The starting design was a 118-residue nanobody (VHH) against the phosphocarrier protein HPr from Gammaproteobacteria. The target sequence used may represent a single domain of the protein.

Target sequence: MPAREITIINKLGLHARAAAKFVGVASCYSCDIGLGRSADQTVDGKSIMAVMMLAAGQGTTLHLKTEGQDAEKAMDALVALIENRFDEGE

Starting design: ELQLVESGGGLVQAGGSLTVSCAASGFTFSDYDMGWSRQAPGKERELVAYIDTDGFTLYEDTVKGRFTISRDNAKNTLYLQMNSLKPEDTAMYYCARFSEGYGVPDYWGQGTQVTVSG

Predicted complex (target, then binder):
């Protein structure tokens, strides 16, 4: 079960448009995806409302978990999206 | 004074359509992301539709394809067109203004009731 700590680095943080991109990528994979402020308390990473309500600003460290047949591909894609600042340029 | 005033709610049969509106005043409407939340009896308030200042929209999964959020910045008005209504859409619908950068509402209207029967 892949699990990573990942830090939000884009200027606007996990705002509505960033959350939409996260969920858009997450929904391409069949595995379960959890995202949260702690390893024991994650929300459904395929739920736009749940992801937005994390309210994770720049510099916030989140815990990302994937579980299922495509879990490693999903982890790689989501980490790449976050590390690329949700394609926001800053 | 900042105000968000919802209107257009009512009783509608399942499968029907309804548009609710939100008149905004006391702030520069075009500078803020906006949304619609709803609260059914005994449930927590949930965001169902969102629109940013550039017209990018998001929808909660259970309303996607049935609801359309829109804004008219010249009239300071936010809209929610609701089609193919179901009894589970019955709720108080609230206009919400979002704070910059965080996707968290900072102001709410008083709400307009939508009741779907059948």

All structures and outcomes here were computed from models of the binding interface, and none was measured. Residues are numbered sequentially along each chain, not by an antibody scheme.

The nanobody sat on a largely helical face of HPr, mainly through CDR2. Its Tyr50 lay against target Ala16 and Met52, Phe56 against target Arg17 and Ala20, and Leu58 against target Ala16 and Ile48, while Asp52 formed a salt bridge with target Arg17. Framework Leu47 covered target Met49. From CDR3, Tyr102 reached target Gly57 and Val104 rested on target Ala55.

## Val104Ser

Val104Ser left the nanobody an about equally good binder in the prediction. The CDR3 valine had rested on target Ala55, whereas the smaller, polar serine only grazed it. That hydrophobic contact apparently contributed little, and the starting design remained the working design.

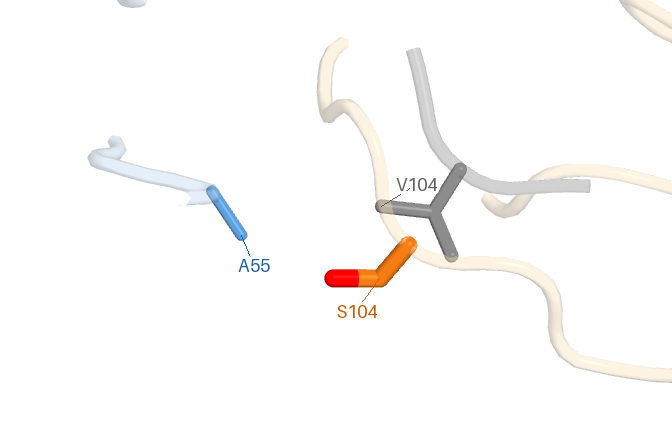
Val104Ser beside target Ala55, with the old side chain in gray, the new one in orange and the target in blue. Each close-up shows one of several predicted models, with close polar atoms joined by dashes; some don't hold up in repeat predictions, and the text doesn't count them.

## Phe56Trp + Tyr59Lys

Upon Phe56Trp + Tyr59Lys, the complex was predicted to form less readily. In CDR2, Phe56 had covered target Arg17 and Ala20, while Tyr59 had no consistent contact. The variant could not be placed reliably on HPr. The larger indole may have fitted poorly, but its effect could not be separated from that of the lysine.

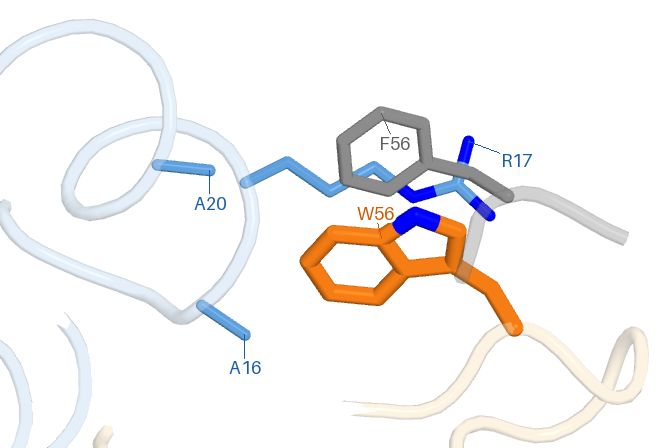
Phe56Trp with target Ala16, Arg17 and Ala20.

## Phe56Ile

Phe56Ile was worth a look, because on its own it impaired predicted binding. With the ring over target Arg17 and Ala20 gone, the model gave no dependable binding arrangement. A flat aromatic face can lie along an arginine side chain in a way that branched isoleucine cannot, which suggests that hydrophobicity alone was not enough here.

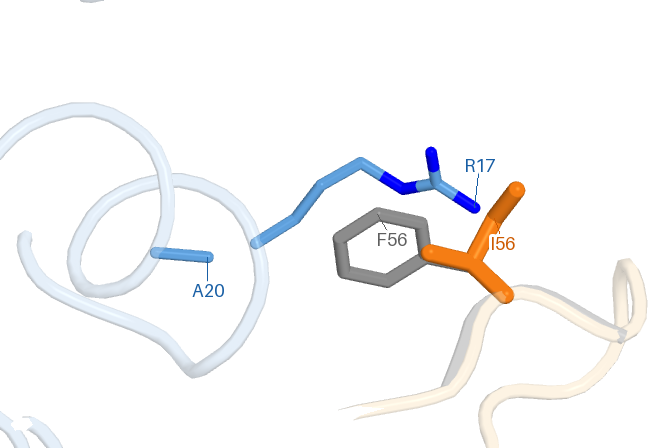
Phe56Ile laid onto the earlier design's pose, beside target Arg17 and Ala20.

## Gly103Val + Val104Ile

The Gly103Val + Val104Ile variant was expected to bind more weakly than the working design. Gly103 had brushed target Met52 and Val104 had met target Ala55, but the position of the variant on HPr was uncertain. Adjacent β-branched residues may have restricted the CDR3 backbone, although either replacement could have been responsible.

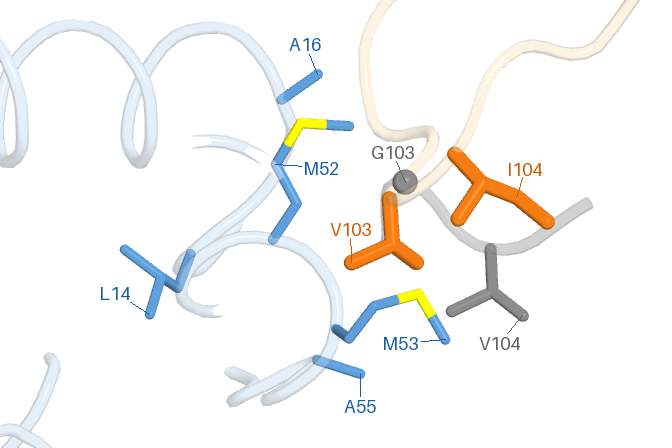
Gly103Val + Val104Ile among target Leu14, Ala16, Met52, Met53 and Ala55.

## Phe56Arg + Leu58Phe

Phe56Arg + Leu58Phe made the nanobody a weaker predicted binder. The original pair had covered target Ala16, Arg17, Ala20 and Ile48, and no trustworthy pose emerged for the new pair. A positive charge beside target Arg17 could have been unfavorable, as could the lost ring at binder position 56 or the extra bulk at 58.

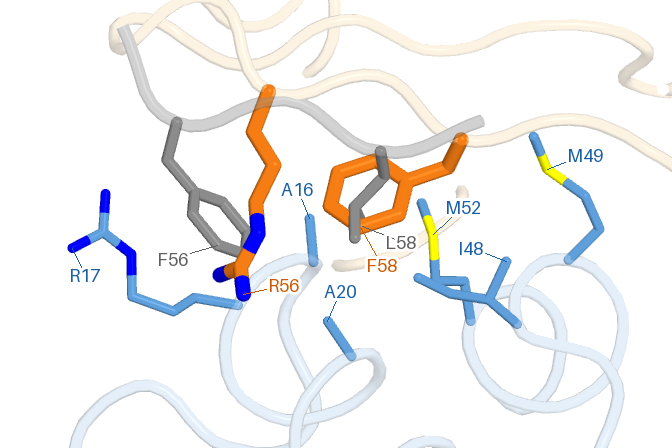
Phe56Arg + Leu58Phe with target Ala16, Arg17, Ala20, Ile48, Met49 and Met52.

## Phe56Leu + Gly103Asp

With Phe56Leu + Gly103Asp, the modelled complex formed less readily. Leucine removed the aromatic face from target Arg17 and Ala20, and aspartate put a charge where glycine had lightly touched the nonpolar target Met52. Both were plausible costs, but the pose was too uncertain to assign new contacts.

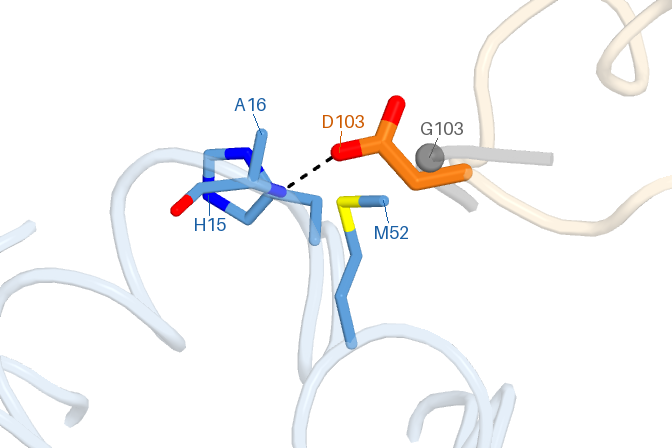
Gly103Asp near target His15, Ala16 and Met52.

## Phe98Ile

Phe98Ile was of interest because it hardly moved predicted binding. Phe98 in CDR3 had only skimmed target Met52, and isoleucine made no lasting contact. Elsewhere, binder Val104 gained target Met53 while binder Phe56 lost target Ala20. These shifts may have offset each other, and the replacement was not kept.

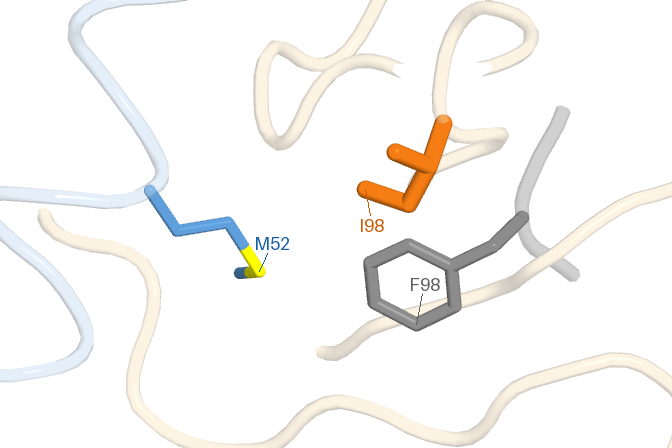
Phe98Ile beside target Met52.

## Asp52Met

The Asp52Met variant was expected to bind more strongly than the working design. Aspartate at this CDR2 position had formed the salt bridge with target Arg17. Methionine instead lay against both Ala16 and Arg17 of the target, and binder Asp54 took over the salt bridge.

The likely benefit was added nonpolar packing with the charge pairing preserved, since a flexible methionine can fit against an alanine methyl group and the aliphatic stem of an arginine. This variant became the working design.

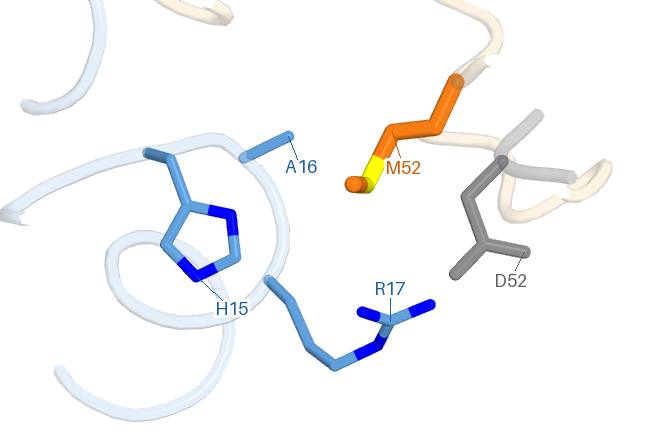
Asp52Met with target His15, Ala16 and Arg17.

## Phe56Ile + Gly103Phe

Phe56Ile + Gly103Phe left the nanobody a far weaker binder in the prediction. Phe56 had lain over target Arg17 and Ala20, and Gly103 had just reached target Met52 and Met53. The variant had no reliable placement. Phe56Ile had already been unfavorable alone, so the result did not establish that a ring at binder position 103 was harmful.

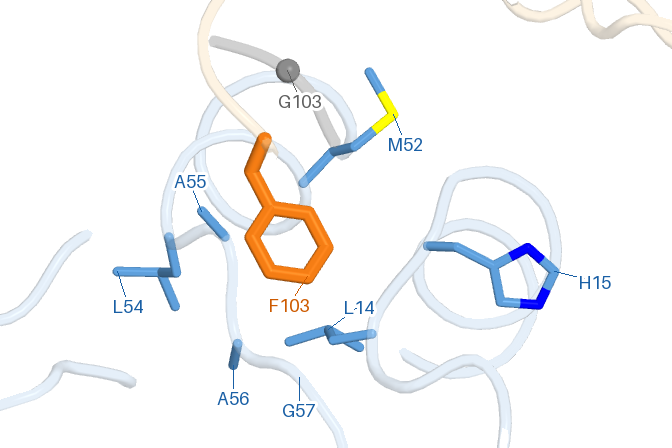
Gly103Phe laid onto the earlier design's pose, near target Leu14, His15, Met52 and Leu54 through Gly57.

## Phe56Tyr + Val104Pro

Upon Phe56Tyr + Val104Pro, the complex was predicted to form less readily. Tyrosine kept the contact with target Arg17 but lost Ala20. Val104 lay against target Met53 in the working design, and proline did the same. The added hydroxyl may have suited the nonpolar patch poorly, or proline may have constrained CDR3 unfavorably.

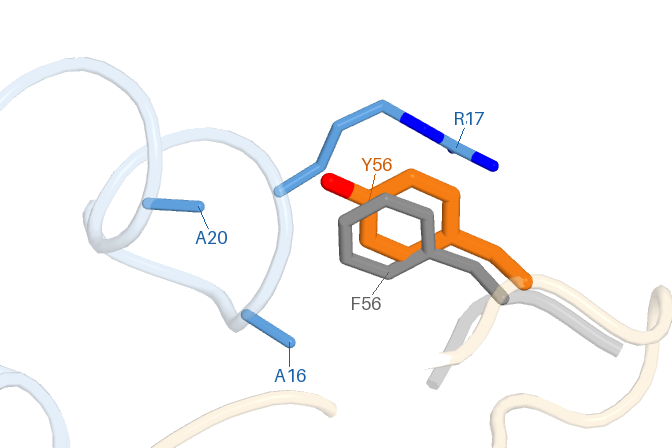
Phe56Tyr with target Ala16, Arg17 and Ala20.

## Met52Asn

Met52Asn in the binder deserved a look, because it greatly impaired predicted binding. Methionine had fitted against target Ala16 and Arg17, and with asparagine no convincing pose was found. Short, polar and neutral, asparagine offers neither methionine's nonpolar reach nor the original aspartate's charge, which may explain the size of the loss.

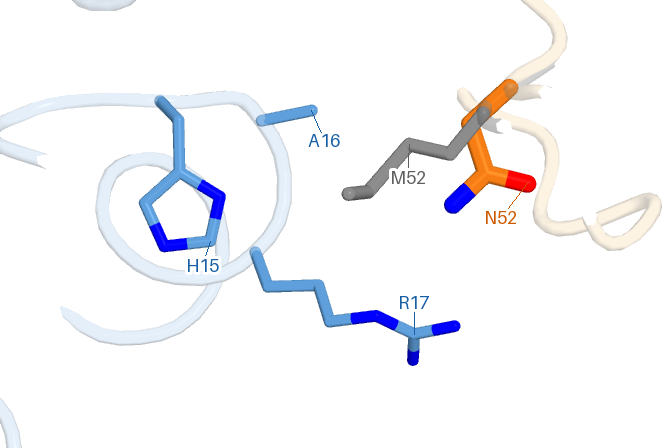
Binder Met52Asn beside target His15, Ala16 and Arg17.

## Thr57Ala + Tyr102Pro

The Thr57Ala + Tyr102Pro variant was predicted to show stronger binding than the working design. Neither residue at CDR2 position 57 made a steady target contact. In the working design, Tyr102 had hydrogen-bonded to the backbone of target Leu12 and touched target Leu14, His15, Ala55 and Ala56. Proline gave up the hydrogen bond and settled on target Ala55, Ala56 and Gly57, while binder Leu47 and Phe98 both gained target Met53.

A compact, rigid proline may have matched these small target residues and let the binder sit closer to target Met53, though an indirect contribution from Ala57 could not be excluded. Both replacements were carried forward.

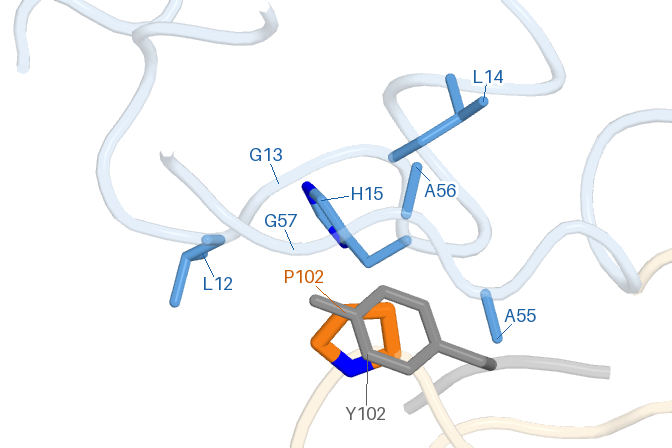
Tyr102Pro with target Leu12 through His15 and Ala55 through Gly57.

## Phe56Ser + Leu58Phe

Phe56Ser + Leu58Phe made the nanobody a far weaker predicted binder. Phe56 had been lying on target Ala16 and Arg17, and Leu58 on target Ala16 and Ile48. The variant adopted a different pose, with serine making no stable contact and Phe58 meeting target Ala20 and Lys21. The original pair probably helped hold CDR2 in register on the target helices.

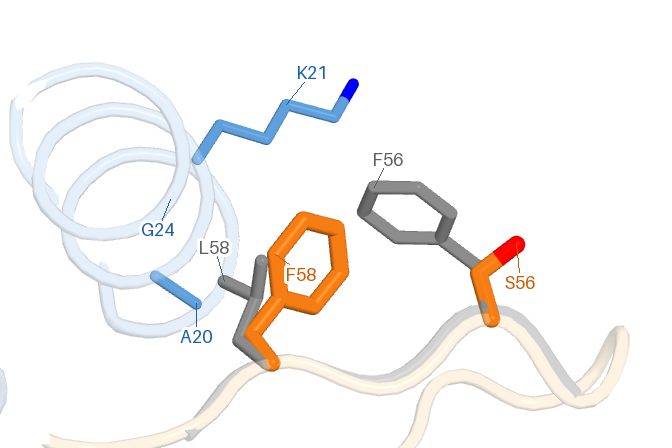
Phe56Ser + Leu58Phe with the old binder laid onto the new pose, near target Ala20, Lys21 and Gly24.

## Phe56Ser + Pro102Arg

After Phe56Ser + Pro102Arg, the modelled complex formed less readily. Serine only grazed target Arg17, where phenylalanine had covered both it and Ala16. Arginine kept proline's contact with target Ala55 but not with Ala56 or Gly57, and binder Phe98 lost target Met53. Thinner packing in both loops was the likely cause.

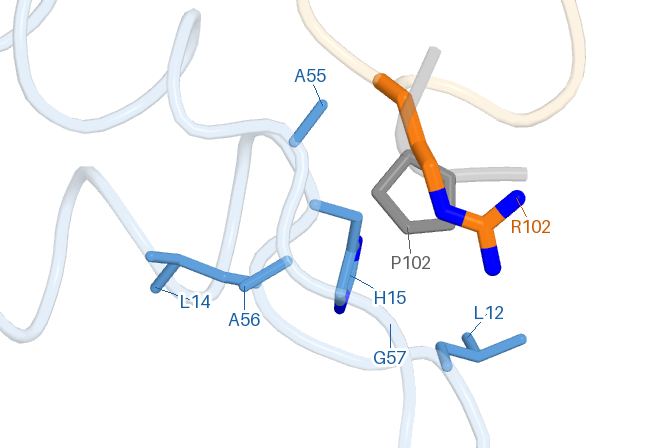
Pro102Arg among target Leu12, Leu14, His15, Ala55, Ala56 and Gly57.

## Tyr50Phe + Pro105Tyr

Tyr50Phe + Pro105Tyr merited attention because it sharply impaired predicted binding. Phenylalanine retained the CDR2 tyrosine's contacts with target Ala16 and Met52. In CDR3, Pro105 had rested on target Met53, which tyrosine scarcely reached, and binder Phe98 lost that methionine too. The contacts pointed to poorer packing around target Met53, but the missing Tyr50 hydroxyl may also have mattered.

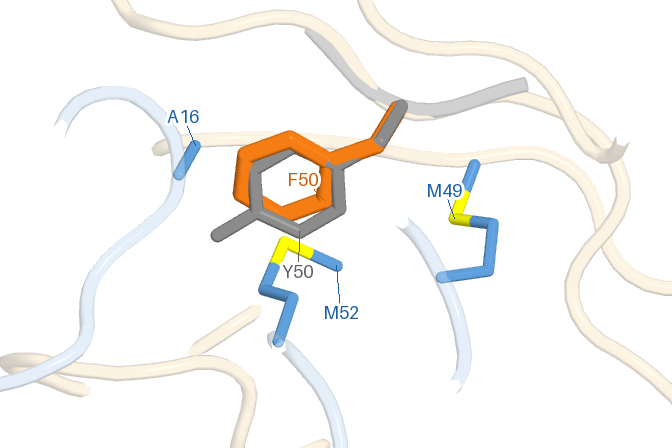
Tyr50Phe with target Ala16, Met49 and Met52.

## Leu58Val + Gly103Tyr

The Leu58Val + Gly103Tyr variant was expected to bind more strongly than the working design. Valine kept leucine's contact with target Ile48 and exchanged target Ala16 for Met52. Gly103 had only brushed target Ala55, whereas tyrosine lay against target His15. Binder Phe56 shifted from target Ala16 to Ala20, and Pro102 lost target Ala56.

Ring contact with the histidine and a compact side chain on the hydrophobic helix could both have helped, but neither replacement was tested alone. Both entered the working design.

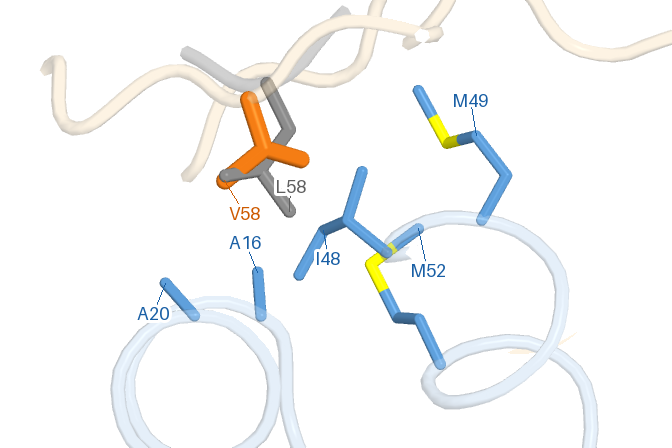
Leu58Val with target Ala16, Ala20, Ile48, Met49 and Met52.

## Phe56Tyr + Tyr59Lys

Phe56Tyr + Tyr59Lys left the nanobody a much weaker binder in the prediction. Tyr56 covered target Arg17 and Ala20 as phenylalanine had, and Lys59 made the same glancing contact with target Ile48 and Met49 as the tyrosine before it. The contacts did not explain the loss, and the pair was not kept.

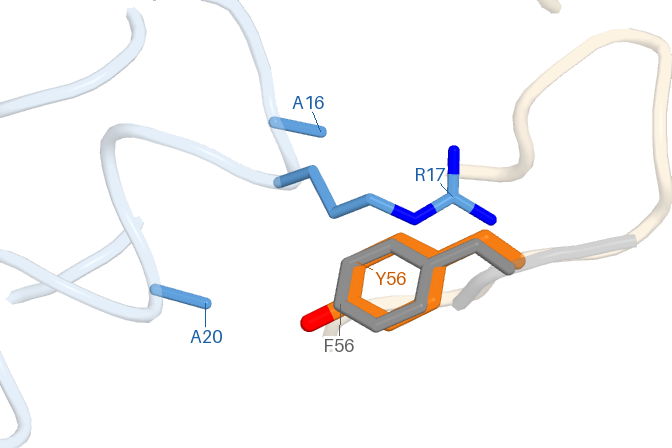
Phe56Tyr beside target Ala16, Arg17 and Ala20.

## The final design and what the predictions favor

The best design carried Asp52Met + Thr57Ala + Leu58Val + Tyr102Pro + Gly103Tyr. It was predicted to bind far better than the starting design, and its interface was modelled with confidence.

Final design: ELQLVESGGGLVQAGGSLTVSCAASGFTFSDYDMGWSRQAPGKERELVAYIMTDGFAVYEDTVKGRFTISRDNAKNTLYLQMNSLKPEDTAMYYCARFSEGPYVPDYWGQGTQVTVSG

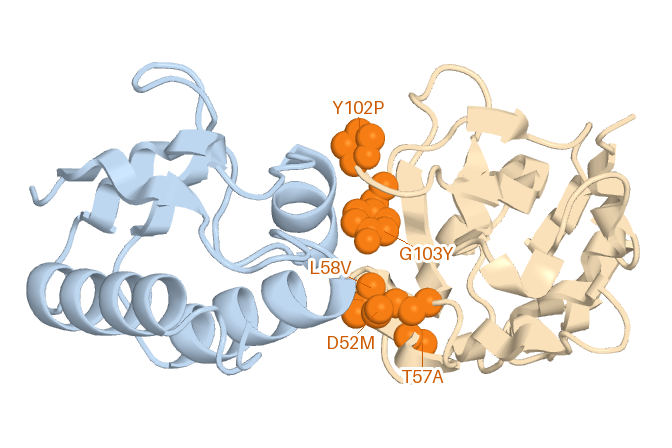
The whole final complex, with HPr in pale blue, the nanobody in pale orange and the side chains that differ from the start as orange spheres.

At target Ala16, Arg17 and Ala20, the predictions favored nonpolar packing backed by a salt bridge. Binder Met52 and Phe56 supplied the packing, and Asp54 paired with the arginine. The target's hydrophobic patch of Ile48, Met49, Met52 and Met53 was covered by binder Leu47, Tyr50, Val58 and Pro105, with framework Glu60 also lying against target Met49. At the target loops, the favored combination was a compact Pro102 on target Ala55 and an aromatic Tyr103 on target His15, though each arrived with a second replacement. Binder positions 98 and 104 each tolerated a single replacement in the starting design.

The predictions argued most directly against asparagine at binder position 52 and isoleucine at 56. Every variant that replaced Phe56 fared worse, even with another aromatic residue, although most carried a second change. Leu58Phe, Tyr59Lys and Tyr50Phe + Pro105Tyr appeared only in unfavorable pairs, so the evidence against each individual replacement was weaker. Overall, the predictions favored keeping phenylalanine at 56, a flexible nonpolar side chain at 52 with an acidic residue nearby for target Arg17, and close hydrophobic cover over the target's methionines.